# Side-chain swaps in a minibinder against RuvA

The surface this binder covers is mostly helical, running from a strand edge and a patch of small hydrophobic side chains, across a pair of serines, to a more highly charged region. It belongs to RuvA, a subunit of the Holliday junction branch migration complex, here from a Gammaproteobacteria bacterium.

The target sequence: MISRLRGRIVNISDNVLIIDVQGVAYEAEVTGTTLATVVGHEGEVDVYTHLVVRDDTQALYGFSSLAERELFRVLIRVNGIGPKLGLMLLSSLTPEEFATSVADQDVAAMTRVPGVGKKTAERLLMELKDRLDTLPVGAPRAATQKESTAREAELALVSLGYRPVEAARAIDNVYASGEPVEELIRMALQRMLTNA

The starting minibinder, 86 residues long: MSYEEFIEAFREYYSRQIEETKSPAWRRRLRRDLEIFMEFLETFSSVEEFGGVENKAEVYKRLKERYGDNQLLYSLLSFAYGYLAQ

This is the structural model for those sequences.
């Protein structure tokens, strides 16, 4: 199993990287985040990989982080989700956005992804609901560059020991424009304790 | 399809998807980033310049140079490419 490539980028076409590792060039299909990480980078890059072996094909898929690769591995175990669709899902949603959508059973967030119909989205959300605790949530991808009091309140709940998805949901349920961070936290905690 | 037609079709499609998203916080974030992304799309002149297979790495690079590391914008760009491929 090939788990990681460290080498120089010799070509990029579409979302396929060709990485030269000391004279051996590997071809890996990567996520958009991984592509963004390596473009313009001088020198060697590190790409986490997952090898898929079929009867007549072998394919490497590449990722910018271990969290991204682990989510990919969870996705492709879902019936009807192959590596291509799994890669599209990860390229179209951030890990935080994906984990929140699974926790909330947000069908619309999944159908936004090209190639994902309503039945596929429902199957994905159903199959992954039991695995919520194993999803790589709250990987600190940059919060949007335009931070809000809602974001700060979510982070405060996480620092108190709540899971990131639960914190985001709790703040969303009580969010009102203009509320201070401490009020959002107080209202979210009160609601969570009464509606558990 | 002309590039301008693509831009308008994509804006309409993605805006509809945003409004169906359950989370108000995510709707706000997605609306904000869509407006930024639409401004970015206006810097290109053709579907081939934006979406040609040999051009995509440069498009990601320009997005990163213009707005910094913004994971939602990277996801939106990847989403747009998936939409274009349909």
């Amino acid at each position: 199993m090939i788990s990681r490539l460290r080498g120089r980028i010799v070509n990029i076409s579409d979302n396929v990287l060709i990485i030269d590792v000391q004279g051996v060039a590997y071809e890996a299909e990567v996520t958009g985040t991984t592509l963004a990480t390596v473009v313009g980078h001088e020198g060697e890059v590190d790409v986490y990989t997952h090898l898929v072996v079929r009867d007549d094909t072998q394919a490497l898929y590449g990722f910018s982080s271990l969290a991204e690769r682990e989510l990919f591995r969870v996705l492709i175990r879902v019936n009807g989700i192959g590596p291509k669709l799994g890669l599209m899902l990860l390229s179209s949603l951030t890990p935080e956005e994906f984990a929140t959508s699974v926790a909330d059973q947000d069908v619309a967030a999944m159908t936004r992804v090209p190639g994902v119909g309503k039945k596929t989205a429902e199957r994905l959300l159903m199959e992954l609901k039991d695995r919520l605790d194993t999803l790589p949530v709250g990987a600190p991808r940059a919060a949007t560059q335009k931070e809000s009091t809602a974001r700060e309140a979510e982070l405060a709940l996480v620092s108190l020991g709540y899971r990131p998805v639960e914190a985001a949901r709790a703040i969303d349920n009580v969010y009102a424009s203009g509320e201070p961070v401490e009020e959002l936290i107080r209202m979210a905690l009160q609601r969570m304790l009464t509606n558990a | 399809m002309s590039y301008e037609e693509f831009i308008e079709a994509f804006r309409e499609y993605y805006s509809r998807q945003i409004e169906e998203t359950k989370s108000p916080a995510w709707r706000r974030r997605l609306r904000r980033d869509l407006e930024i992304f639409m401004e970015f799309l206006e810097t290109f002149s053709s579907v081939e310049e934006f979406g040609g297979v040999e051009n995509k790495a440069e498009v990601y690079k320009r997005l990163k140079e213009r707005y910094g590391d913004n994971q939602l914008l990277y996801s939106l760009l990847s989403f747009a490419y998936g939409y274009l491929a349909q």

All structures and outcomes here are computed predictions, with nothing measured. Each round makes one swap in the incumbent, the best design so far, and the swap is carried forward only if the variant ranks higher.

## Round 1: K64W

Lys64, on the binder's fourth helix, hydrogen bonds to the backbone of RuvA's Ala36. The predicted affinity of the K64W variant, set against the starting design, comes out far behind. No reliable pose emerges, so there are no new contacts to read. A rigid indole probably cannot reach that backbone the way a flexible lysine does.

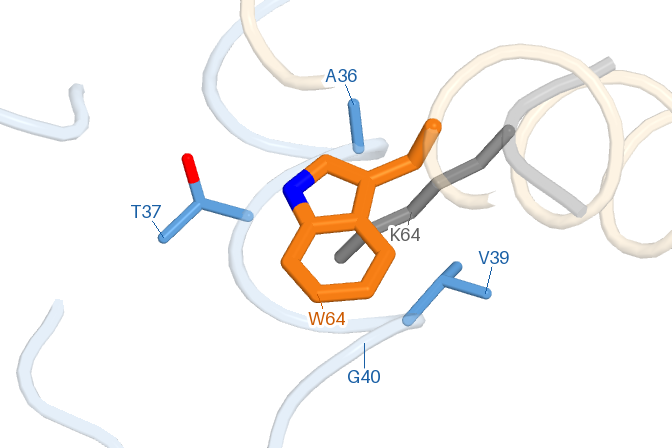
K64W beside RuvA's Ala36, Thr37, Val39 and Gly40, with the old side chain gray, the new one orange and target residues blue. Each close-up shows one of several predicted models, with close polar atoms joined by dashes; the text goes by what most predictions agree on, which may be fewer bonds.

## Round 2: K64S

The same lysine, with its bond to the target's Ala36, now becomes a small polar serine. Checked in silico, K64S looks like a large downgrade. Again the binder cannot be placed with confidence. Since both a bulky and a short replacement fare badly, I suspect the position depends on lysine's reach and terminal amine.

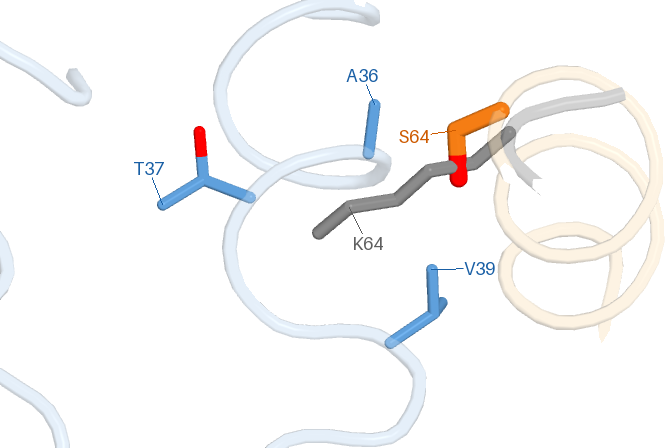
K64S overlaid on the earlier pose, with RuvA's Ala36, Thr37 and Val39.

## Round 3: Y74I

Tyr74, on the binder's fifth helix, rests against the target's Ala36. The Y74I variant is predicted to bind far more strongly, and it becomes the incumbent. Ile74 keeps the alanine contact, while the pose shifts and binder Ser75 gains a hydrogen bond to the backbone of RuvA's Ser91. The more compact hydrophobic side chain may let the helix settle better against the surface.

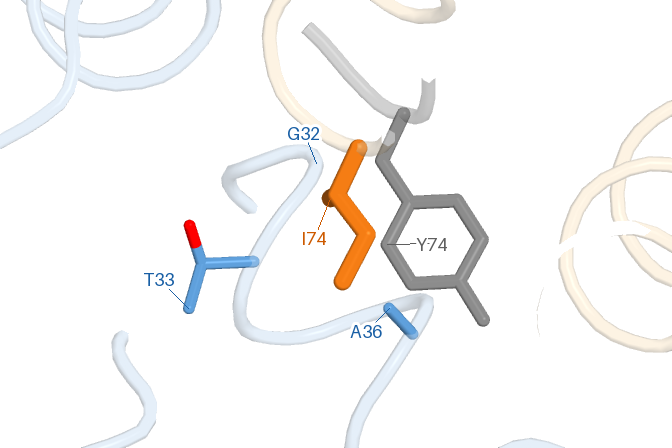
Y74I with RuvA's Gly32, Thr33 and Ala36.

## Round 4: V53Y

Val53, in a binder loop, lies against the target's Asp14, and their backbones share a hydrogen bond. With V53Y, the binder is expected to bind much less tightly. Tyr53 finds no lasting contact. In a shifted pose, binder Glu54 and Lys56 take over the backbone pairing, and binder Asn55 meets RuvA's Ile12. The ring seems too large for the loop's original register.

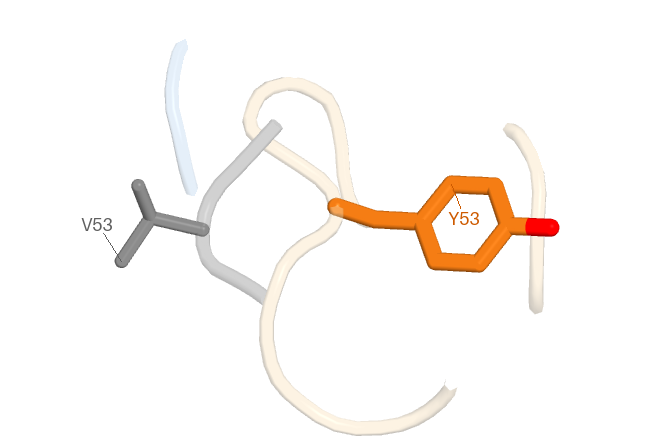
V53Y with the old binder overlaid on the new pose and no target residue near enough to draw.

## Round 5: Y13E

Tyr13, on the binder's first helix, only grazes RuvA's Arg112. Set against the incumbent, the computed affinity of Y13E comes out far behind. The pose moves, and Glu13 holds no steady contact, despite a charge that could complement the arginine. So faint an original contact hardly explains the loss, though the ring might help support the binder's own fold.

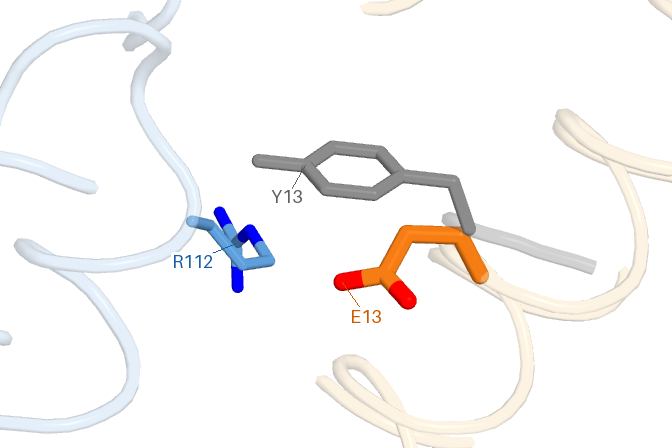
Y13E with RuvA's Arg112.

## Round 6: A25G

Ala25, on the binder's second helix, brushes the target's Glu166. In silico, A25G looks like a wash, so alanine stays. Gly25 skims RuvA from Asn173 to Ala176, binder Arg29 bonds to the backbone of target Ser177, and binder Arg32 forms a salt bridge with target Glu179. Glycine's cost to helix stability may offset these additions.

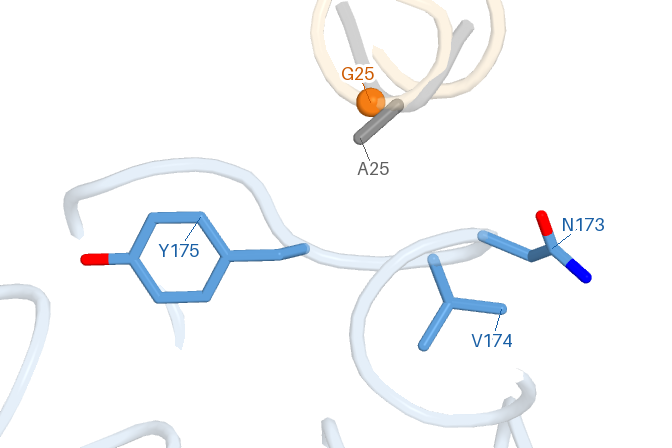
A25G with RuvA's Asn173, Val174 and Tyr175, the old binder overlaid on the new pose.

## Round 7: R28V

In the incumbent, Arg28 of the binder's second helix leans on RuvA's Ala196. On evaluation, R28V is predicted to bind far more weakly. The complex has no trustworthy arrangement. One packing contact is a thin explanation, but valine also gives up reach and charge and is less comfortable in a helix, any of which could matter.

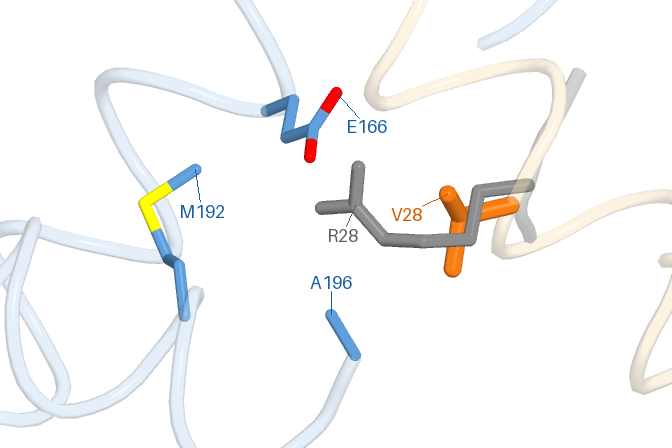
R28V overlaid on the earlier pose, with RuvA's Glu166, Met192 and Ala196.

## Round 8: E54N

The binder's loop residue Glu54 hydrogen bonds to the target's Ser13. With E54N, the binder is expected to bind about as tightly, and the swap is not kept. Asn54 merely brushes RuvA's Ile12 and Ser13, while binder Lys61 picks up target Gly40. The glutamate's bond may be worth little, or the added packing may compensate.

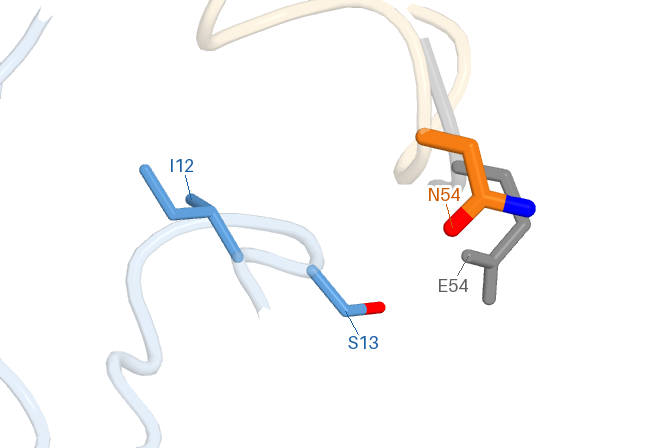
E54N with RuvA's Ile12 and Ser13.

## Round 9: Q71N

Gln71, on the binder's fifth helix, lightly touches RuvA's Thr94 and Pro95. The modelled affinity of Q71N comes out behind the incumbent's. Asn71 grazes only the threonine. Elsewhere, binder Thr21 loses its bond to target Arg112, and binder Tyr60 comes off target Ala36. Those losses may account for the drop, though how one missing methylene would cause them is unclear.

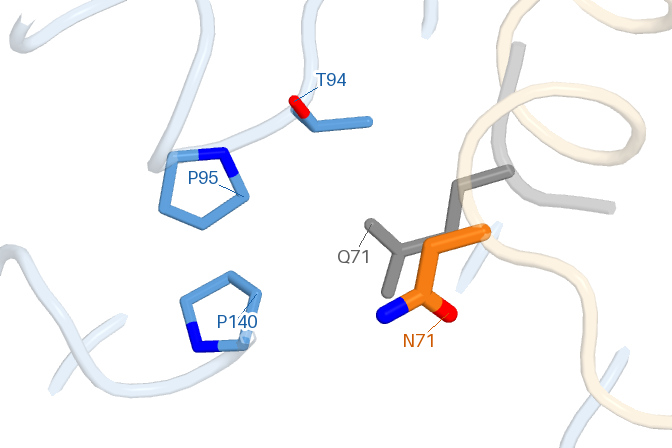
Q71N with RuvA's Thr94, Pro95 and Pro140.

## Round 10: Y83R

Tyr83, further along the same binder helix, makes glancing contact with the target's Pro114. Checked computationally, Y83R looks like a major downgrade. The pose becomes uncertain, and the old contact is too slight to say why. Perhaps the ring steadies the binder, or a positive charge is unwelcome in the region of RuvA's Arg112.

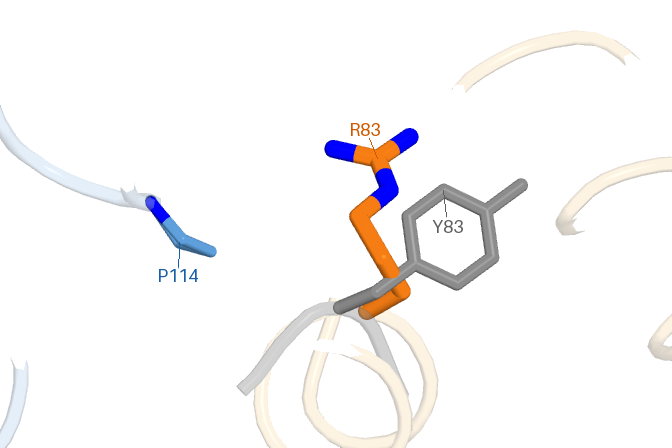
Y83R overlaid on the earlier pose, with RuvA's Pro114.

## Round 11: F79Q

Phe79, on the binder's fifth helix, sits against RuvA's Ser92, Arg112 and Pro114. The F79Q variant is predicted to bind about as strongly as the incumbent, which stands. Gln79 keeps the serine and proline contacts and bonds to the backbone of Ser92, but binder Ser75 loses its bond to target Ser91. It looks like an even trade, suggesting that the ring is dispensable.

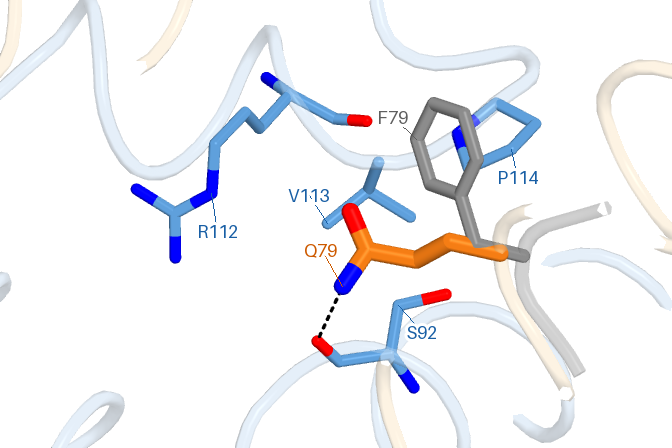
F79Q with RuvA's Ser92, Arg112, Val113 and Pro114.

## Round 12: K61L

Lys61, on the binder's fourth helix, lies against the target's Val39. With K61L, expected binding is essentially unchanged, and lysine is retained. Leu61 covers the same valine, and binder Lys64 gains a hydrogen bond to that valine's backbone. The contact probably needs only a stretch of hydrocarbon, which either side chain supplies.

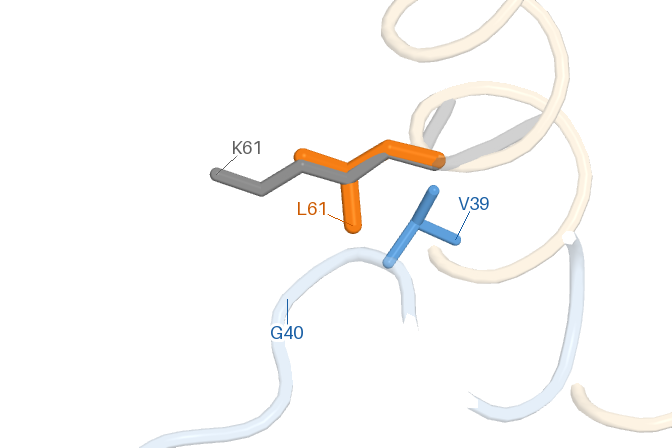
K61L with RuvA's Val39 and Gly40.

## Round 13: V53S

Back in the binder's loop, Val53 rests on RuvA's Asp14 and pairs with its backbone. The predicted affinity of V53S comes out ahead, and the swap joins Y74I in the incumbent. Ser53 preserves the backbone pairing and adds a hydrogen bond to the aspartate, while binder Lys61 gains contact with target Gly40. A small hydroxyl plausibly suits this carboxylate better than valine's methyls, without tyrosine's bulk.

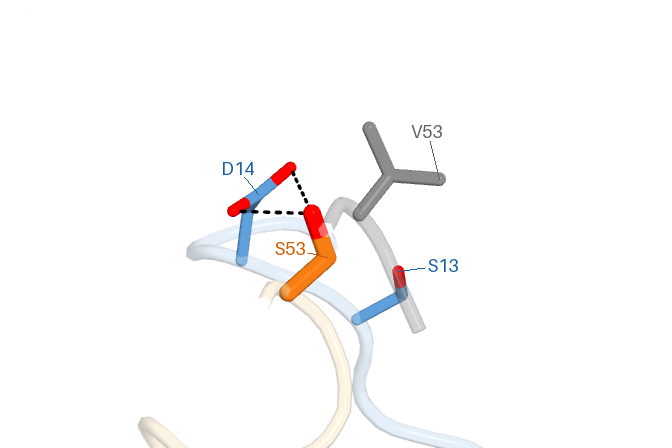
V53S with RuvA's Ser13 and Asp14.

## Round 14: Y13W

Binder Tyr13, just within reach of the target's Arg112, now becomes a larger aromatic. In silico, Y13W looks like a downgrade. Trp13 touches the arginine just as faintly, so the contacts offer no explanation. Taken with the glutamate variant, this suggests that tyrosine's particular size and shape fit here.

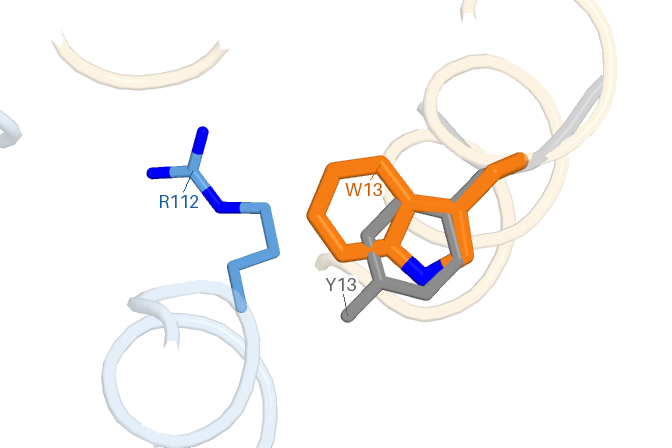
Y13W with RuvA's Arg112.

## Round 15: F79R

Binder Phe79 still covers RuvA's Ser92, Arg112 and Pro114. Once evaluated, F79R is predicted to bind more weakly than the incumbent. Arg79 lies on Ser92 and bonds to the backbones of both Ser92 and Arg112, and binder Tyr13 also bonds to the latter. However, the two arginines' positive charges now sit close together. Binder Lys22 loses bonds to target Asp104 and Asp106, and binder Trp26 leaves target Thr100. Repulsion and these losses likely outweigh the gains.

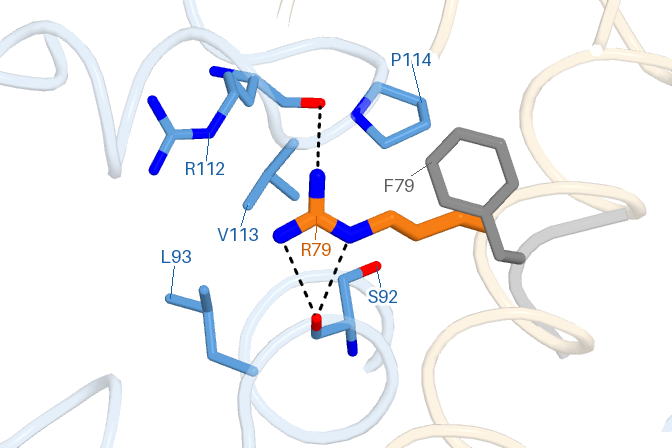
F79R with RuvA's Ser92, Leu93, Arg112, Val113 and Pro114.

## Round 16: F79T

The same phenylalanine, against the target's Ser92, Arg112 and Pro114, next becomes threonine. With F79T, the binder is expected to bind more tightly, and this variant becomes the incumbent. Thr79 hydrogen bonds to Ser92 and stays against Pro114. Other bonds appear, from binder Gln17 to target Thr111, and from binder Tyr13 and Lys22 to the backbones of target Arg112 and Gln105, respectively. Short and neutral, threonine may satisfy the serine while allowing a closer fit than glutamine or arginine.

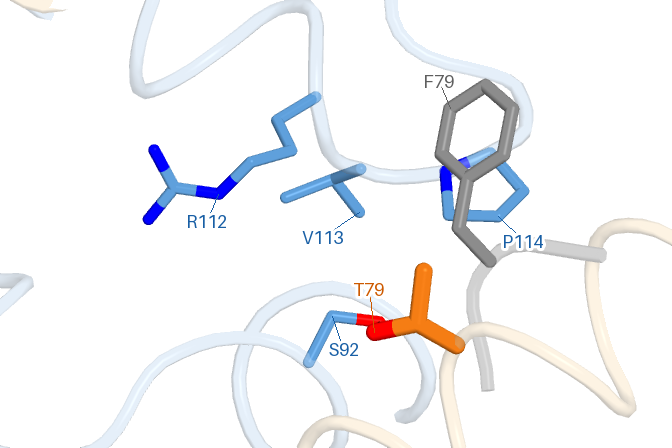
F79T with RuvA's Ser92, Arg112, Val113 and Pro114.

## Round 17: K61E

Binder Lys61 now rests on RuvA's Val39 and Gly40, and K61E reverses its charge. The variant's computed affinity comes out even with the incumbent's, so lysine remains. Glu61 keeps only the valine contact. As with leucine, the position seems to supply modest packing with little regard for charge.

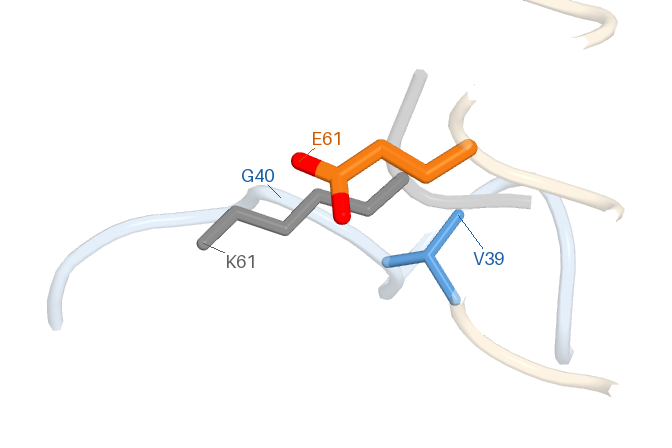
K61E with RuvA's Val39 and Gly40.

## Round 18: S23R

Ser23, in the loop between the binder's first two helices, hydrogen bonds to the target's Glu147. Checked in silico, S23R looks like a wash and is not adopted. Arg23 lies on RuvA's Thr100 and forms a salt bridge with its Asp104, while binder Gln17 and Leu30 gain packing against target Thr111 and Arg112, respectively. In return, binder Trp26 comes off Thr100 and binder Arg28 loses a salt bridge to target Asp172. The changes apparently cancel.

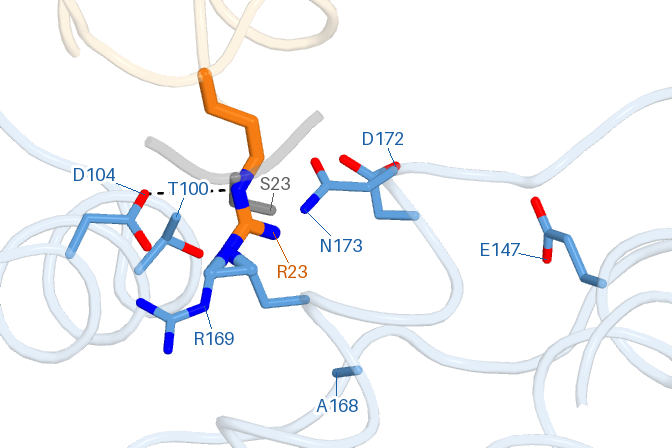
S23R with RuvA residues including Thr100, Asp104, Glu147 and Asp172.

## The design with Y74I, V53S and F79T

The best design of the series is the variant from round 16, which carries these three swaps and is predicted to bind far better than the start, with a confidently modelled interface.

Its sequence: MSYEEFIEAFREYYSRQIEETKSPAWRRRLRRDLEIFMEFLETFSSVEEFGGSENKAEVYKRLKERYGDNQLLISLLSTAYGYLAQ

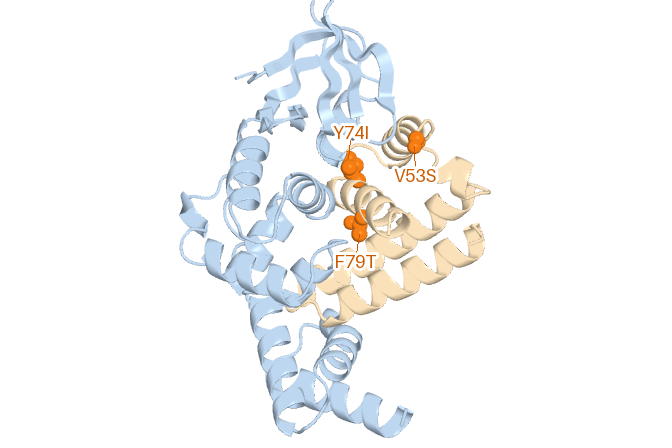
The whole final complex, with RuvA pale blue, the binder pale orange and the side chains changed by Y74I, V53S and F79T as orange spheres.

## What RuvA wants from a binder

The predictions favor compact side chains matched to their partners: isoleucine at binder position 74 against RuvA's Ala36, serine at binder position 53 bonding to its Asp14, and threonine at binder position 79 between its Ser92 and Pro114. They also favor keeping the binder's long, basic Lys64, which reaches the backbone of target Ala36, and Arg28, which ends up paired with target Asp172. Binder Tyr13, Gln71 and Tyr83 outrank every replacement tried, although their contacts look marginal when swapped.

The modelled interface also includes binder Lys22 at RuvA's Asp104 to Asp106 loop, binder Trp26 on target Glu96, Glu97 and Thr100, and binder Tyr60 on target Gly32, Leu35 and Ala36, though no swap tests these. Binder positions 23, 25, 54 and 61 tolerate the alternatives tried without benefiting.

On the binder, the predictions argue against a bulky ring at 53, a positive charge at 79 beside RuvA's Arg112, arginine at 83, and giving up the basic side chains at 28 and 64. They also caution against treating a lightly contacting residue as free to change.